# Side-chain replacements in a minibinder against a Colwelliaceae alpha/beta fold hydrolase

The target is an alpha/beta fold hydrolase from Colwelliaceae.

Target sequence: MQPAKPQLEKQNHHKFPGVYISGNGPAVVMLHSSLSSARQWRVLEQALAVNYTCINFDLLGYGAAPEVDNKAAYSLATETSRILDVVEQLIGDQPFHLVGHSFGGAIALKIALENHSRILSLSLYEPVAFHLLKPGTEARAMVDEFAQQVSQLDHYKGAEHFTDVWNSPGFFKSLPQKMQALMAANIDKVNLDFIGLIGERYQAADYGAINAQTLLICGRHSPIKAHRIVEILDASLTNVNKVVIDAGHMGPVTKPELVAELMLSNINQ

Starting minibinder: DPNSFYDKLAYAFFYFLFELEDFIDKFNNGDIDDKEIKKRLKELEKSFEHILELLKKFEKELKEELKK

All structures and binding effects described here come from computation, not from experiment.

## Y11I+D25Y

Y11I+D25Y, in the binder's first helix, ranks about level with the starting design, which remains the current lead. The smaller Ile11 keeps the tyrosine's contacts with target Phe171, Met250 and Thr254 but loses Leu175, Met179 and Val253, while Tyr25 gains a hydrogen bond to target His13. The binder also settles differently, bringing its Tyr15 to target Leu35 and Met183, so gains may offset losses.

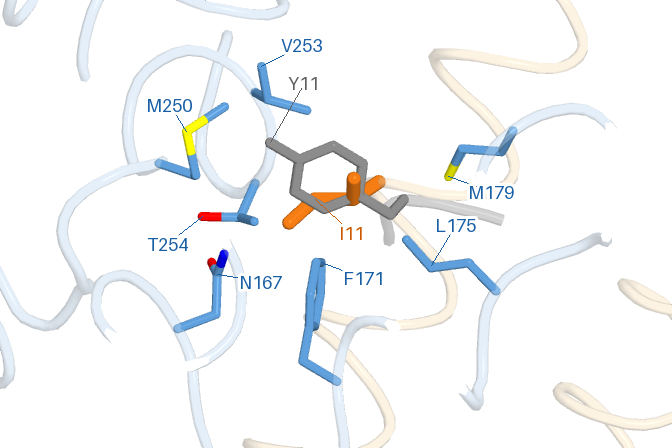
Y11I with target residues including Phe171, Met250 and Thr254; the old side chain is gray, the new one orange and the target's residues blue. The close-ups each come from a single predicted structure, whose polar contacts are dashed; only those that persist from model to model count as bonds in the text.

## N29E+G30Y

The calculation strongly disfavors N29E+G30Y. Neither original residue, at the end of the first helix and in the following loop, holds a steady contact with the target, and the variant cannot be placed reliably. Contacts do not explain the result, though the loop may need glycine's backbone freedom.

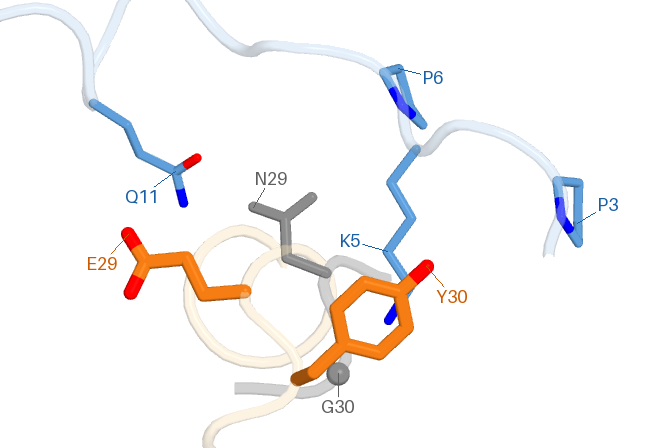
N29E+G30Y laid onto the earlier design's pose, with target Pro3, Lys5, Pro6 and Gln11.

## N3L+K8H

Predicted affinity falls with N3L+K8H. Binder Leu3 still lies against target His221 but cannot form asparagine's hydrogen bond. Binder His8 retains the contacts with target Phe171 and Ser174 and adds hydrogen bonds to Ser168 and Ser174, while binder Ser4 loses its bond to Ser168. The new bonds apparently fail to compensate, although neither replacement can be blamed alone.

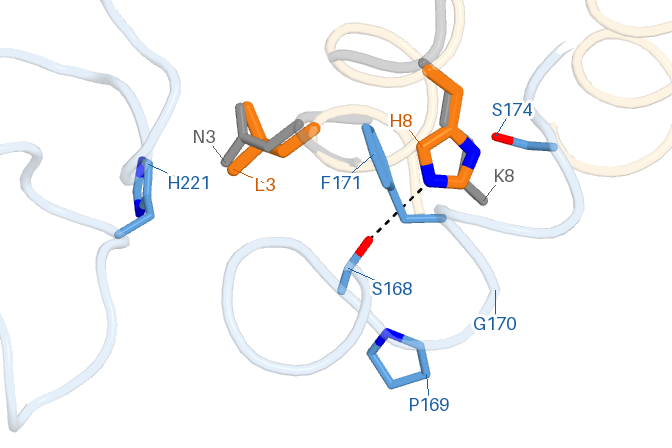
N3L+K8H with target Ser168, Phe171, Ser174 and His221 among the residues drawn.

## F18Y

F18Y leaves the ranking essentially unchanged and is not kept. Both rings rest against target Arg39 from the first helix, and the added hydroxyl finds no steady partner.

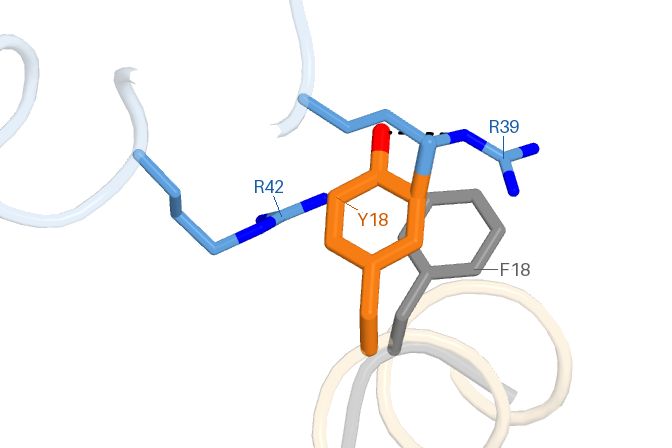
F18Y with target Arg39 and Arg42.

## Y6F+D7S+E21L

Y6F+D7S+E21L is a far poorer predicted binder. In the current lead, Tyr6 hydrogen-bonds to the backbone of target Thr254, Asp7 lies against that threonine, and Glu21 forms a salt bridge with target Arg42. Removing the hydroxyl and both charges may loosen the first helix at separate points, but the variant's placement is too uncertain to show this.

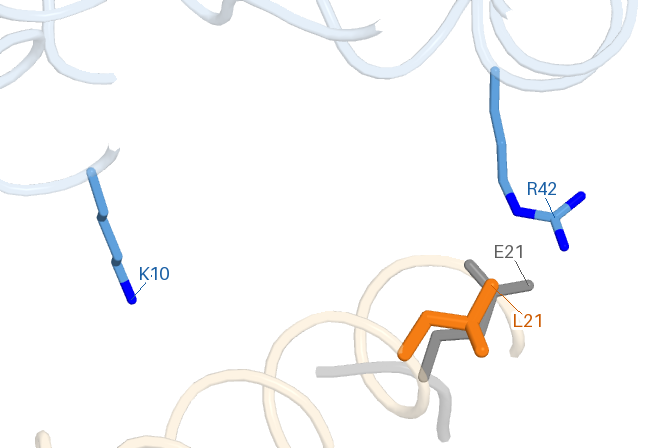
E21L with target Lys10 and Arg42.

## F18G

F18G ranks higher and becomes the current lead. Without its ring, binder position 18 only grazes target Arg39, which now forms a salt bridge with binder Glu19; binder Tyr15 loses contact with target Lys178. Glycine usually destabilizes a helix, so the benefit plausibly comes from clearing room for the charge pair, which neither phenylalanine nor tyrosine does.

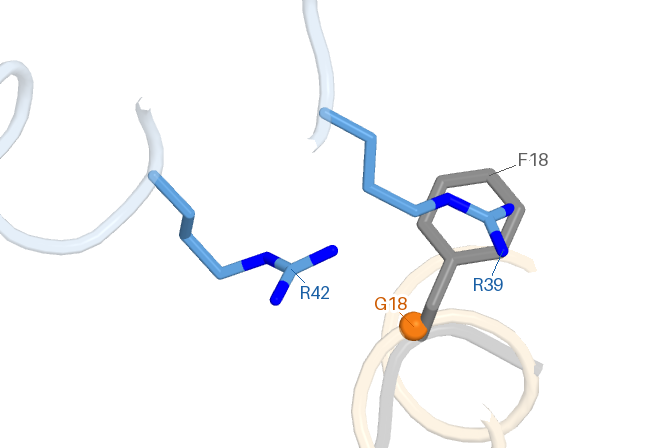
F18G with target Arg39 and Arg42.

## A12N+F14Y

Predicted affinity rises with A12N+F14Y, and both replacements are carried forward. Where binder Ala12 has no lasting contact, Asn12 hydrogen-bonds to the backbone of target Ser174 and meets Pro176. Binder Tyr14 preserves the ring's packing against target Arg39, Gln40 and Val253 and adds a bond to the Gln40 backbone. Binder Leu54 also reaches target Ser174. Both replacements give the target backbone a polar partner, a likely benefit that cannot be divided between them.

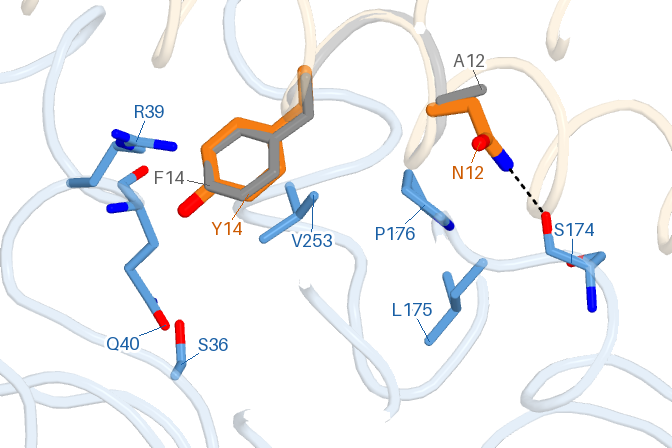
A12N+F14Y with target residues including Arg39, Gln40, Ser174 and Pro176.

## S47D+E53R+K68Q

S47D+E53R+K68Q ranks alongside the current lead and is set aside. In the second helix, Asp47 comes just within reach of target Pro176, while binder Asn12 loses that contact. Binder positions 53 and 68 engage the target neither before nor after, consistent with the neutral result.

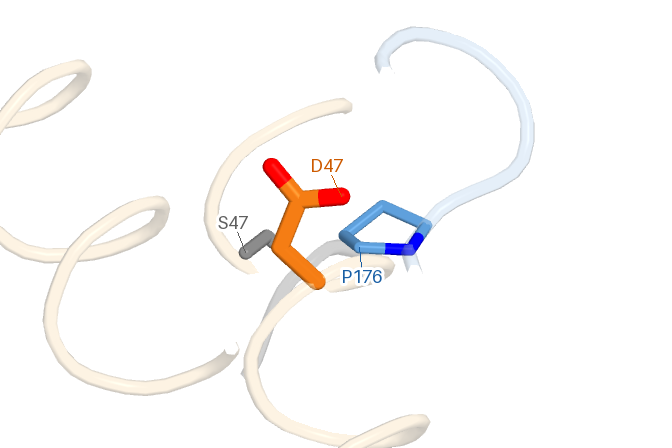
S47D with target Pro176.

## N3R

The calculation is indifferent to N3R, so asparagine stays. Near the start of the first helix, Asn3 now only brushes target His221. The longer arginine makes fuller contact with that ring, without a predicted benefit.

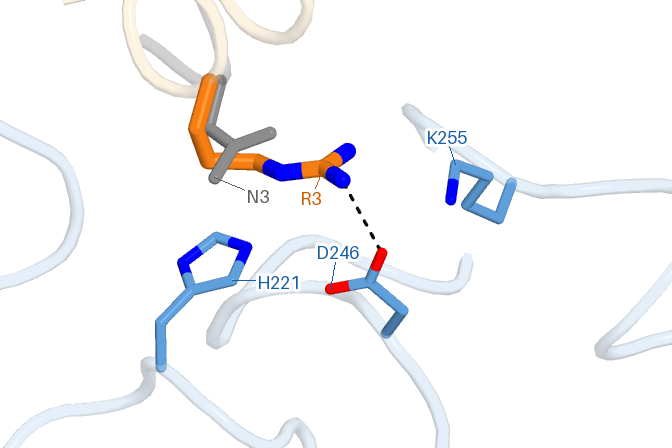
N3R with target His221, Asp246 and Lys255.

## S4E

With S4E, predicted affinity holds steady and the current lead stands. Binder Ser4 hydrogen-bonds to target Ser168, whereas Glu4 simply rests against it, suggesting that this bond is dispensable.

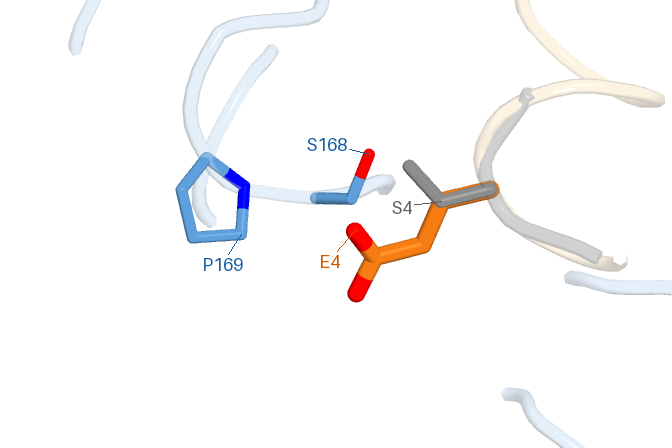
S4E with target Ser168 and Pro169.

## Y15L+G18A

Y15L+G18A ranks about the same and is not adopted. Binder Leu15 covers target Pro176 and Met179 as the tyrosine does, and Ala18, like glycine, scarcely reaches target Arg39. Binder Asp22 gains a salt bridge to Arg39 and binder Leu17 meets target Arg42, while binder Asp7, Tyr11 and Asn12 lose some packing. An aliphatic side chain at 15 and a small one at 18 thus appear tolerable together.

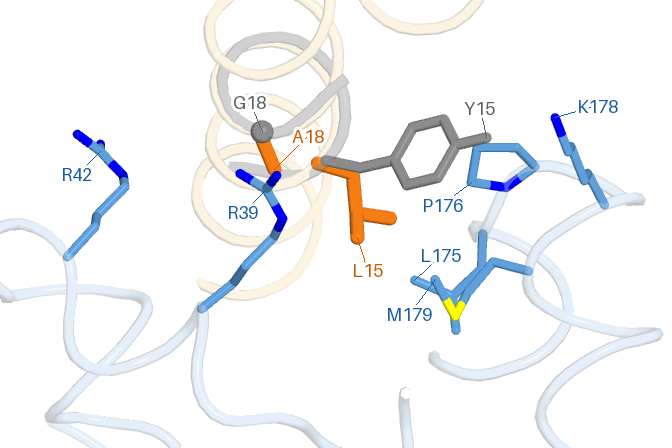
Y15L+G18A with target residues including Arg39, Pro176 and Met179.

## F5E+H50N+L54V

F5E+H50N+L54V is a better predicted binder and takes over as the current lead. In the second helix, Asn50 keeps histidine's bond to the backbone of target Ser174 and its contact with Pro176, and adds a bond to the Leu175 backbone. The shorter binder Val54 largely withdraws from target Ser174, and binder position 5 stays outside the interface.

Target Lys178 gains a salt bridge with binder Glu19, although the like-charged binder Arg40 also comes close. The amide's fit to the target loop is a plausible source of the gain, but no variant isolates it.

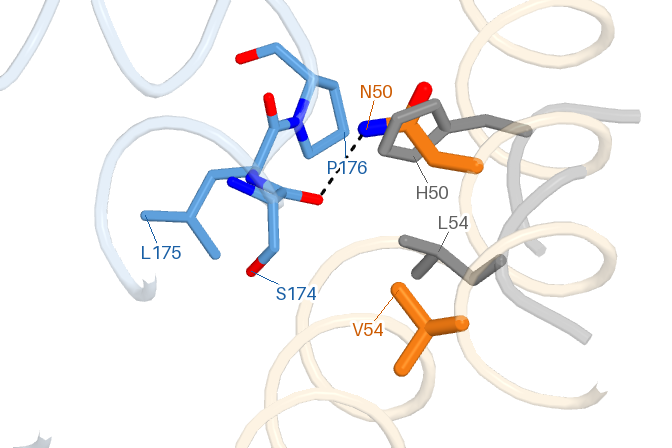
H50N+L54V with target Ser174, Leu175 and Pro176.

## D7Q+E21V+N50L

D7Q+E21V+N50L ranks lower. Binder Asp7, which in the current lead hydrogen-bonds to target His221 and lies against Thr254, gives way to a glutamine with only glancing contacts. Val21 loses glutamate's marginal contact with target Arg42. Leu50 sits against target Leu175 and Pro176, but its side chain cannot hydrogen-bond, and binder Lys8 also loses its bond to the backbone of target Pro169. Together, the lost polar contacts probably account for the decline.

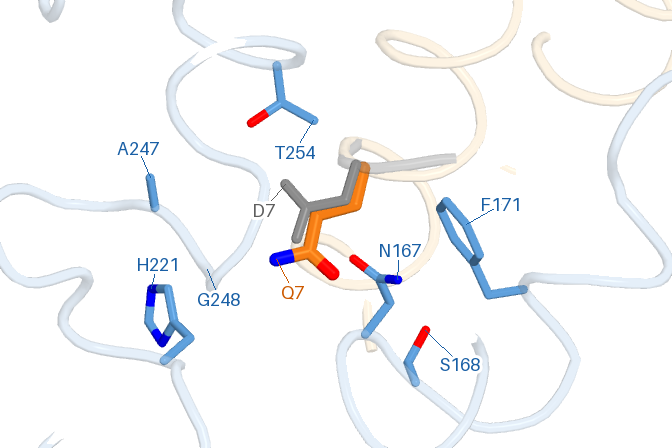
D7Q with target residues including Phe171, His221 and Thr254.

## Y11L+N12F

Y11L+N12F is disfavored by the calculation. Binder Leu11 retains target Phe171 and Val253 but exchanges Leu175 and Met183 for Met250 and Thr254. Binder Phe12 spreads across target Phe171, Ser174, Leu175 and Pro176, without asparagine's backbone bond. The binder moves, and its Asp7 and Lys8 lose their bonds to target His221 and Pro169. Added nonpolar contact seems a poor substitute for these bonds, though either replacement could be responsible.

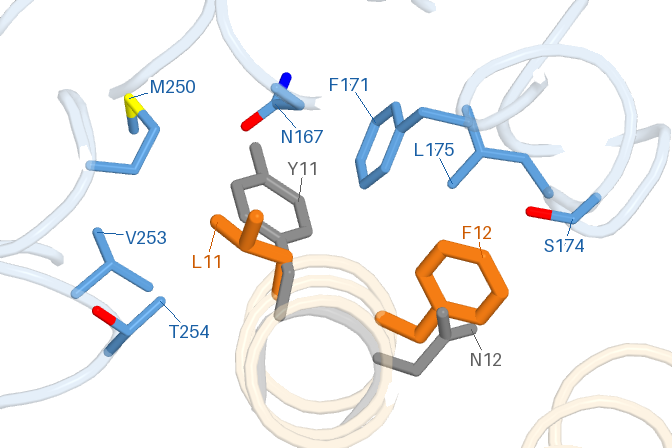
Y11L+N12F with target residues including Phe171, Ser174, Leu175 and Val253.

## K42A+E53R

K42A+E53R makes no appreciable difference to the ranking and is not retained. Neither original residue in the second helix engages the target steadily, nor does Ala42. Arg53 gains a hydrogen bond to the backbone of target Ser174, so an extra bond to this loop does not guarantee a predicted gain.

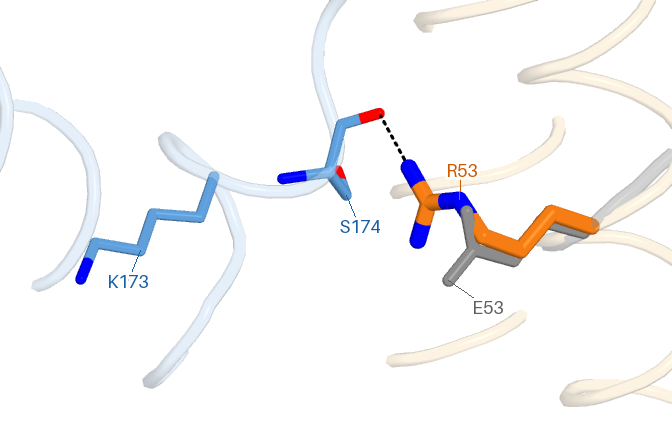
E53R with target Lys173 and Ser174.

## F5E+A12N+F14Y+F18G+H50N+L54V

The best design overall carries these six replacements. It ranks far higher than the starting design, and its interface is predicted with confidence.

Final sequence: DPNSEYDKLAYNFYYFLGELEDFIDKFNNGDIDDKEIKKRLKELEKSFENILEVLKKFEKELKEELKK

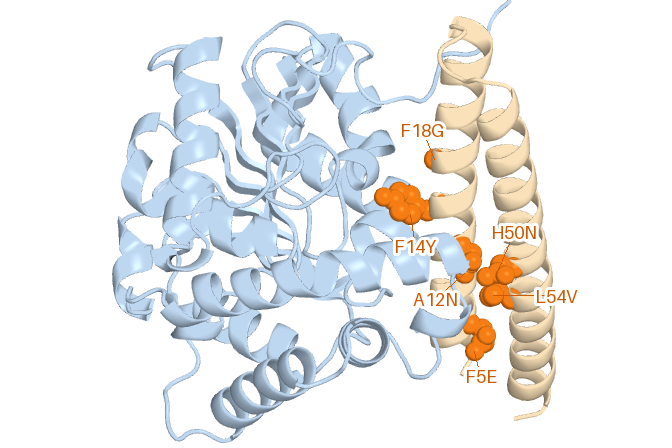
The final complex, with the target pale blue, the binder pale orange and the side chains that differ from the start as orange spheres.

The predictions favor a first helix with a largely hydrophobic center: binder Tyr11 against target Phe171, Leu175, Met183 and Val253, Tyr14 against target Arg39, Gln40 and Val253, and Tyr15 against target Pro176 and Met179. Isoleucine at 11 and leucine at 15 are tolerated in the combinations tried.

Around this center, they favor side chains that hydrogen-bond to the target backbone: binder Tyr6 to Thr254, Lys8 to Pro169, Asn12 to Ser174, Tyr14 to Gln40, and Asn50 to Ser174 and Leu175. Acidic residues complete the interface, with binder Asp7 bonding to target His221, Glu19 pairing with target Arg39 and Lys178, and Glu43 with that same lysine. A small residue at binder position 18 appears to leave Arg39 free for such pairing.

The calculations argue against a bulky ring at binder position 18. On the evidence of combined replacements only, they also discourage stripping polar groups from binder positions 3, 6, 12, 21 and 50, replacing Asp7, or altering the binder's Asn29–Gly30 turn.